Biochemist: How does this starting nanobody sit on its target, small ribosomal subunit protein bS16?

Target: MVRLRLTRVGKKKQPSYRLVAANSTSPRDGRFIEILGHYNPLTDPPTVVFKEDKILAWLQKGAQPTDAVKQLLVTGGIWQKFTGKEHKWPEPPKQEPAPSPAPEASVPSEAVKEPVETA

Starting design: QVQLVESGGGLVQAGDSLTLSCAASGRTDSIGVMGWFRQHPGKEREFVASINWRDGRTYYADSVKGRFTISRDDVKNMVYLQMNSLKPEDTAVYYCAASFLDHPMRYAEWYPYWGQGTQVTVSS

This is the structural model for those sequences.
Amino acid sequence: MVRLRLTRVGKKKQPSYRLVAANSTSPRDGRFIEILGHYNPLTDPPTVVFKEDKILAWLQKGAQPTDAVKQLLVTGGIWQKFTGKEHKWPEPPKQEPAPSPAPEASVPSEAVKEPVETA
Amino acid sequence: QVQLVESGGGLVQAGDSLTLSCAASGRTDSIGVMGWFRQHPGKEREFVASINWRDGRTYYADSVKGRFTISRDDVKNMVYLQMNSLKPEDTAVYYCAASFLDHPMRYAEWYPYWGQGTQVTVSS
Repeated sequence: MVRLRLTRVGKKKQPSYRLVAANSTSPRDGRFIEILGHYNPLTDPPTVVFKEDKILAWLQKGAQPTDAVKQLLVTGGIWQKFTGKEHKWPEPPKQEPAPSPAPEASVPSEAVKEPVETA
Repeated sequence: QVQLVESGGGLVQAGDSLTLSCAASGRTDSIGVMGWFRQHPGKEREFVASINWRDGRTYYADSVKGRFTISRDDVKNMVYLQMNSLKPEDTAVYYCAASFLDHPMRYAEWYPYWGQGTQVTVSS
């Protein structure tokens, strides 16, 4: 089984990654079939450079991406091209009916007639 | 495949401290980064803090640096946000977020998994 996975390259304090196709039985540190791209998490925004045609070809053959690779493929739109449909991450949580942080202003200025206070 | 549940929000006064918690379940072994975002009423989510799941490196938005601390409990699969010296402008819904990538992401679109949020209100 072929996996699409990230392998770390770069200096000890400057992680950078290669996206590779590799046999699932291969050790992580060396044996891979093909380099498919590069991911540098330390840039802002992070740098992602993928060889799309090669990645799609491997996916078509049944290669299985790791969770991290799939996330990058979804972010870059490649996963959606492979499946032919949109990909939905969980909906952003709705801001709940927080009582309201702010304002107020005082809509109820009229309802203040607490009757007896002054009568 | 990752579920996140925040807790610890509430109403406090300016100058108070508060600790938010986020419990992660599901494919927690695959998590690379967890972070906190917040959303003020009517505004977009903004980055607050993140922690690299493996090496513990932390990143903070400038507006909270020095006041907030993000940390992780390896045994409980928990992430915490200790918020000190709270100000009224910290009032927001705080969301825990998780990504399988191990990078200091401050862009919400790079986080596939989110909790439902917990309200923090800081009165003056």

Structural biologist: All structures and binding outcomes here are computed, not measured. Numbering is sequential along each chain, with no antibody scheme.

The binder mostly uses its CDR3 loop. F100, L101 and W110 lie against the target's helix spanning D67 to L72, and S99 hydrogen-bonds to target Q71. Binder P112 and Y113 meet target W89, while CDR1 residues R27 and S30 reach target D67.

Biochemist: What happens with S99->L and W110->F?

Structural biologist: The modelled interaction gets much weaker, with no reliable pose. Leucine cannot make serine's hydrogen bond to target Q71, and phenylalanine offers less surface than tryptophan to target P46, V48 and L72. Either could be responsible.

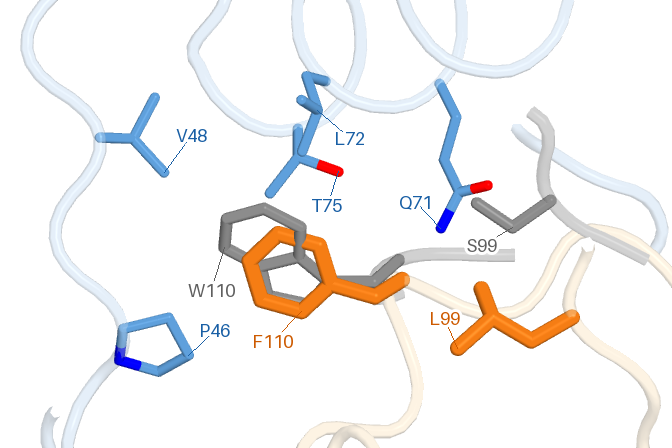
S99->L and W110->F near target P46, V48, Q71 and L72, with old side chains gray, new ones orange and target residues blue. These views use one predicted model apiece and draw its polar contacts as dashes; the description keeps to bonds found in a majority of the models.

Biochemist: And F100->M with P112->L?

Structural biologist: That variant comes out behind in the prediction. Methionine still touches target D67 but loses A68. Leucine keeps proline's contacts, yet the binder shifts and its Y113 leaves target W89 and P90, which may explain the cost.

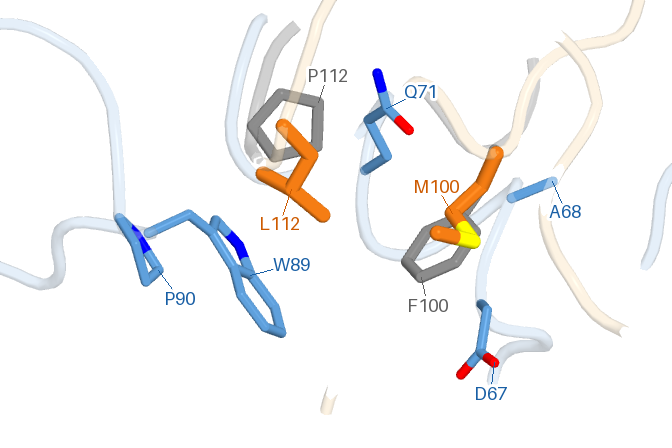
F100->M and P112->L beside target D67, A68, Q71 and W89.

Biochemist: What about F100->L with R106->S?

Structural biologist: The predicted effect is strongly negative, and the binder's placement becomes uncertain. Binder R106 has no stable contact in the starting design, so losing the ring against target D67 and A68 is a plausible cause, though it is not isolated.

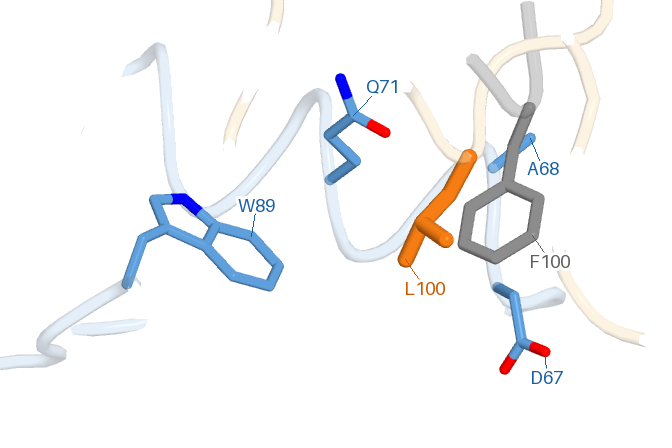
F100->L beside target D67, A68, Q71 and W89.

Biochemist: How do S99->L and F100->Y fare?

Structural biologist: They fall far behind in the prediction, without a dependable pose. Tyrosine preserves the ring but adds a hydroxyl. Both variants containing L99 fare badly, suggesting that the small, polar serine suits its place beside target Q71.

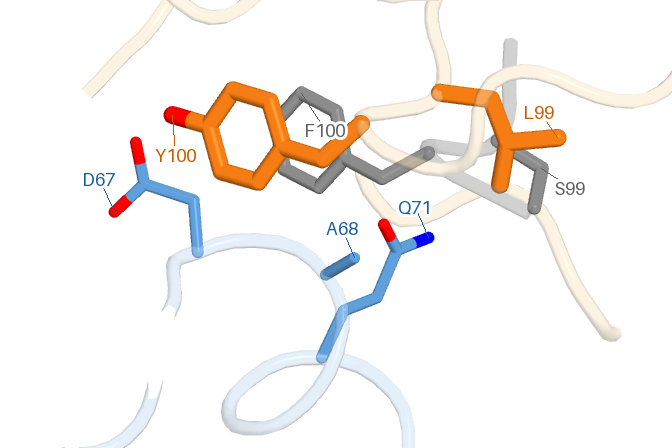
S99->L and F100->Y near target D67, A68 and Q71.

Biochemist: Suppose F100->Y comes with W110->V?

Structural biologist: The modelled interaction is far weaker, and again no pose is trustworthy. Valine is probably too short to cover target P46, V48 and L72, although the tyrosine may contribute too.

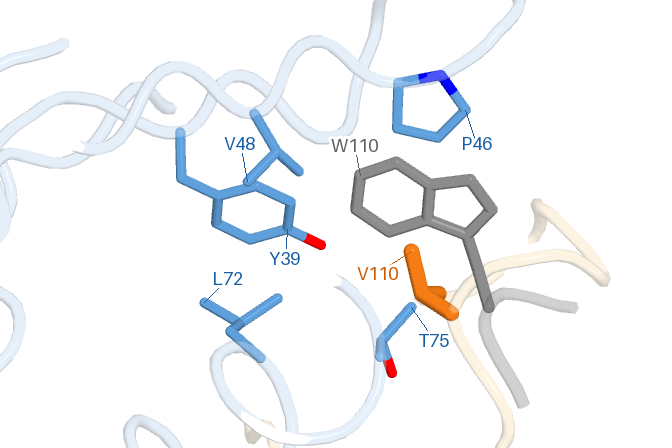
W110->V near target P46, V48 and L72.

Biochemist: What do S30->N and Y107->F do?

Structural biologist: Their predicted effect is negative, so the starting design remains the running best. Asparagine keeps the hydrogen bond to target D67. Phenylalanine touches target D44 and P46 but lacks the hydroxyl that bonded to D44, making it the likelier cause.

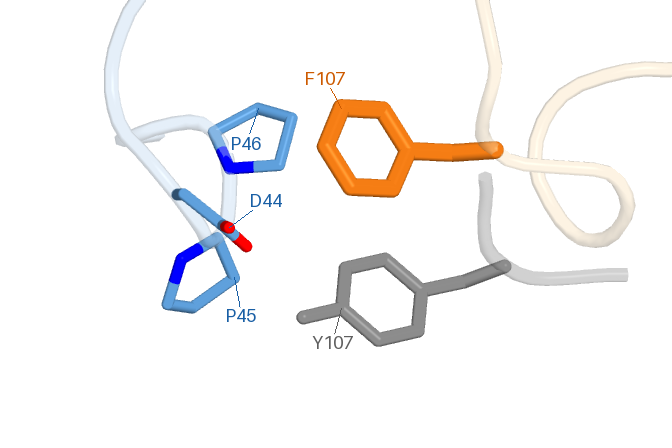
Y107->F beside target D44, P45 and P46.

Biochemist: And H103->Y with P112->V?

Structural biologist: The modelled interaction gets stronger, and both edits enter the running best. Histidine touches target P41, whereas tyrosine also reaches P15. Aromatic rings stack well against proline, which may account for the gain. Valine retains target Q71 and W89, and binder F100 now meets W89 too, so the credit may be shared.

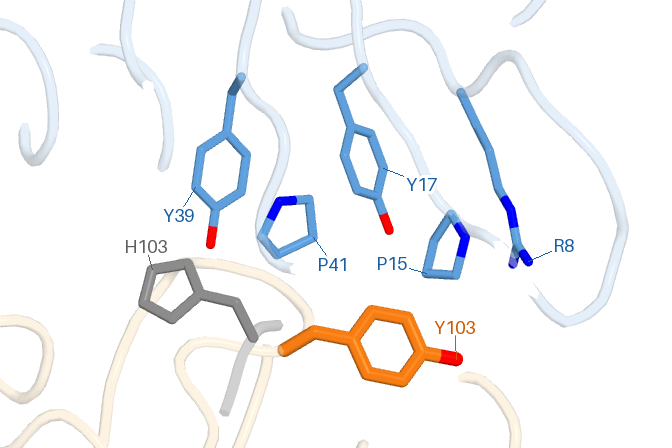
H103->Y among target P15, Y17, Y39 and P41.

Biochemist: What follows from P104->M and Y113->E?

Structural biologist: This variant trails the new running best in the prediction. Neither residue at 104 holds a target contact. Glutamate only grazes target W89 and P90, where tyrosine lay snugly, and a charge probably suits that nonpolar patch poorly. The binder also moves, gaining loop contacts but separating its F100 from target A68.

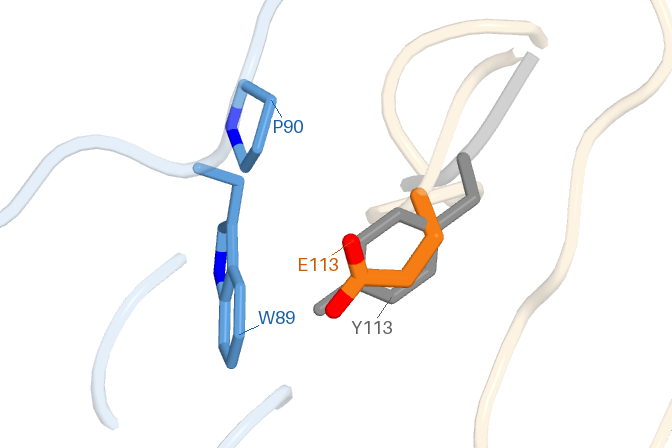
Y113->E beside target W89 and P90.

Biochemist: How about R27->Y and W110->Y?

Structural biologist: The predicted effect is roughly neutral, and the pair is not kept. Y27 replaces the salt bridge to target D67 with a hydrogen bond and packing. Y110 keeps target P46 and the backbone hydrogen bond to Q71, but loses Y39, V48 and L72 as the pose changes. That packing may be dispensable, or the edits may offset each other.

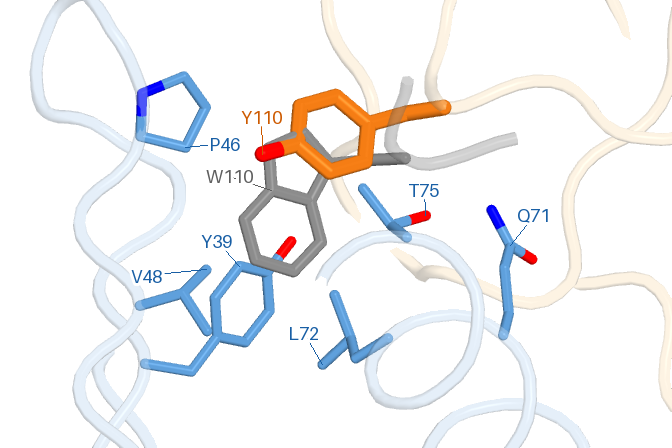
W110->Y near target Y39, P46, V48, Q71 and L72.

Biochemist: And L101->M with W110->K?

Structural biologist: The modelled interaction weakens sharply. Methionine loses target A68, and lysine retains only the backbone bond to target Q71. Binder R106 also loses the salt bridge it makes to target D44 in the running best. A flexible, charged side chain seems a poor substitute for a ring on this hydrophobic surface.

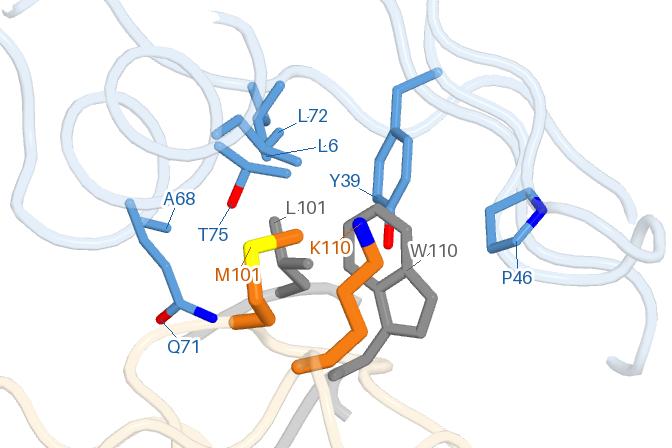
L101->M and W110->K among target Y39, P46, A68, Q71 and L72.

Biochemist: What about V33->A, E109->K and Y113->L together?

Structural biologist: They come out ahead in the prediction, and all three carry forward. Positions 33 and 109 make no lasting target contact before or after. Leucine keeps target P90 but gives up W89. As the binder resettles, its W110 gains target T75 and its W114 leaves target P92. These contacts do not clearly explain the improvement.

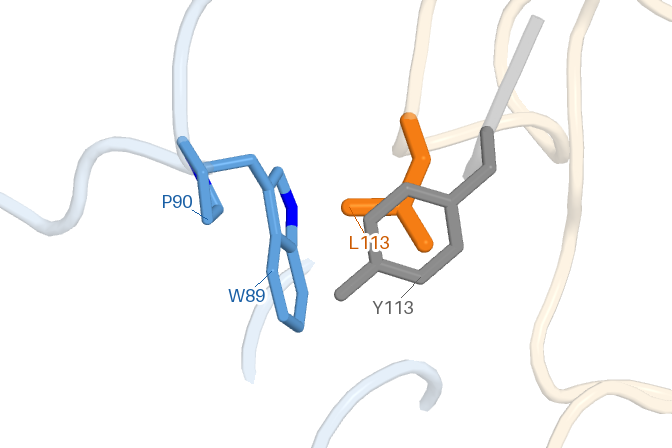
Y113->L beside target W89 and P90.

Biochemist: How do S99->P, M105->V and R106->H compare with that?

Structural biologist: Their predicted effect is heavily negative. Proline loses the hydrogen bond to target Q71, valine loses a faint touch on target P41 and L42, and histidine loses the salt bridge to target D44. In the altered pose, binder D102 also gives up its backbone bond to target Y39. The polar losses probably matter most.

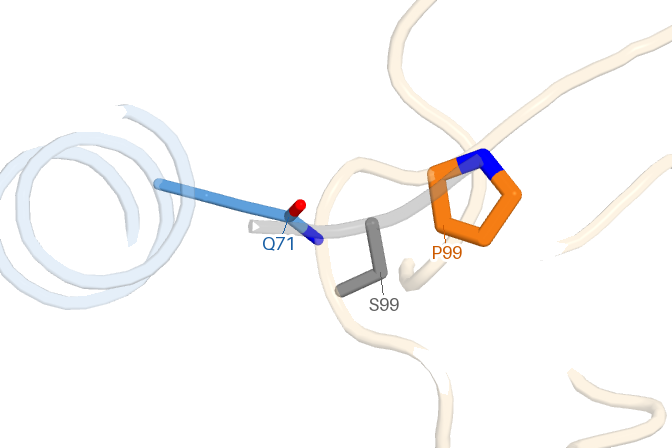
S99->P beside target Q71.

Biochemist: And R57->M with L101->I?

Structural biologist: The modelled interaction gets weaker. Methionine drops the hydrogen bond from CDR2 to the backbone of target K12. Isoleucine touches target Y39, A68, Q71 and L72 just as leucine does, but the pose moves. Its branching near the backbone may fit less well, though the contacts cannot settle this.

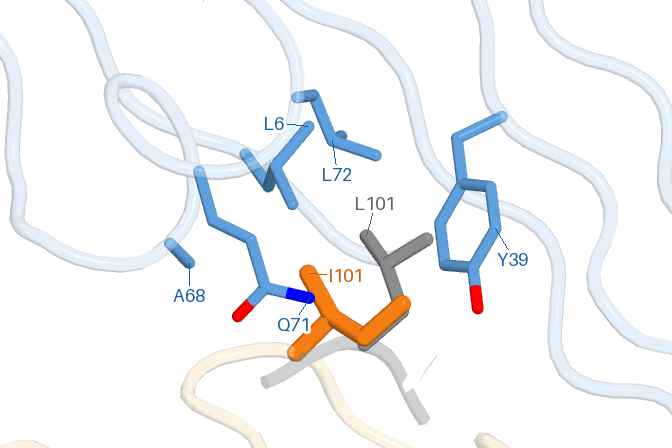
L101->I among target Y39, A68, Q71 and L72.

Biochemist: What happens with R57->Y and W110->Y?

Structural biologist: The predicted effect is positive, making this the running best. Y57 also loses the bond to target K12, so that bond seems nonessential. Y110 retains target P46 and the backbone bond to Q71 while releasing V48, L72 and T75. The binder shifts, returning its W114 to target P92. Better overall seating might explain the gain, but neither edit can claim it alone.

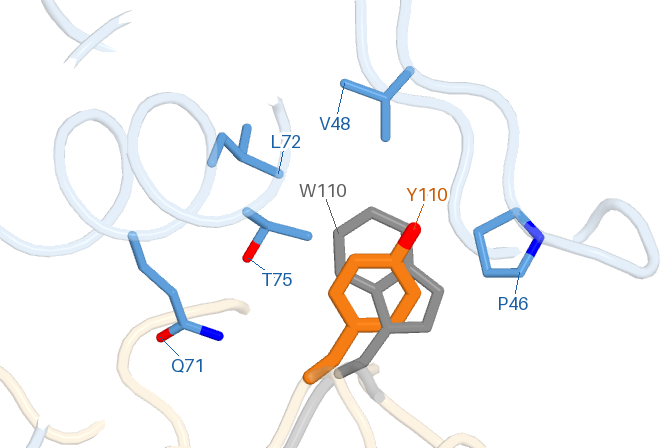
W110->Y near target P46, V48, Q71, L72 and T75.

Biochemist: What about F100->S and Y110->M?

Structural biologist: That pair lands far behind in the prediction. Both backbone bonds to target Q71 survive, and methionine touches target Y39 as well as P46. Serine, however, loses the ring's packing against target Q71 and W89, a likely cost. Binder S30 also loses its bond to target D67, and binder L113 leaves target P90.

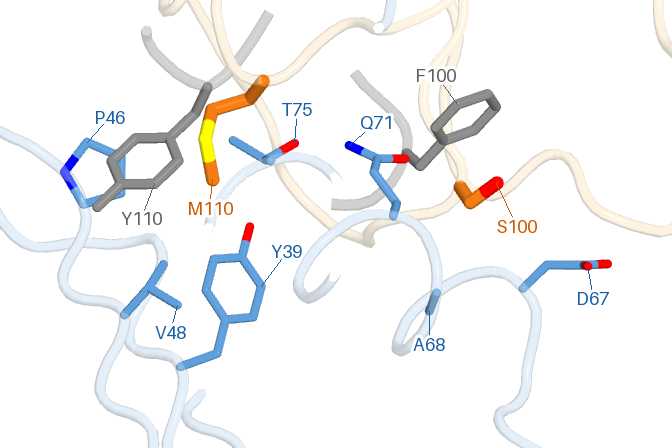
F100->S and Y110->M near target Y39, P46, D67 and Q71.

Biochemist: Which design is best overall?

Structural biologist: The one carrying V33->A, R57->Y, H103->Y, E109->K, W110->Y, P112->V and Y113->L. It is far ahead of the start in the prediction, with a confidently modelled interface.

Final design: QVQLVESGGGLVQAGDSLTLSCAASGRTDSIGAMGWFRQHPGKEREFVASINWRDGYTYYADSVKGRFTISRDDVKNMVYLQMNSLKPEDTAVYYCAASFLDYPMRYAKYYVLWGQGTQVTVSS

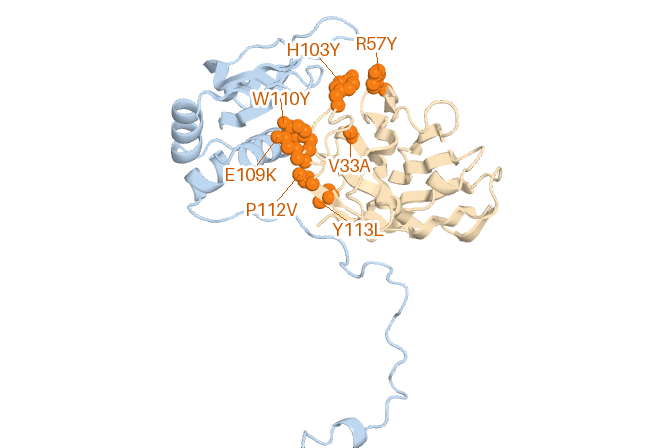
The final complex, with the target pale blue, the binder pale orange and side chains that differ from the start as orange spheres.

Biochemist: So what does this target want from a binder?

Structural biologist: The predictions favor a CDR3 that combines hydrophobic packing with polar anchors, although grouped edits make each preference an inference. Against the target's helix, they favor a small hydrogen-bonding S99, an aromatic F100 and leucine at 101. Against its proline-rich loops, they favor tyrosines at 103 and 110, with nonpolar V112 and L113 near target W89 and P90. Target D44 is well served by the charge of binder R106 and the hydroxyl of Y107, and target D67 by a hydrogen bond from binder S30.

The predictions argue against leucine or proline at 99, replacing F100, nonaromatic residues at 110 and glutamate at 113. Even conservative swaps such as L101->I and Y107->F deserve caution.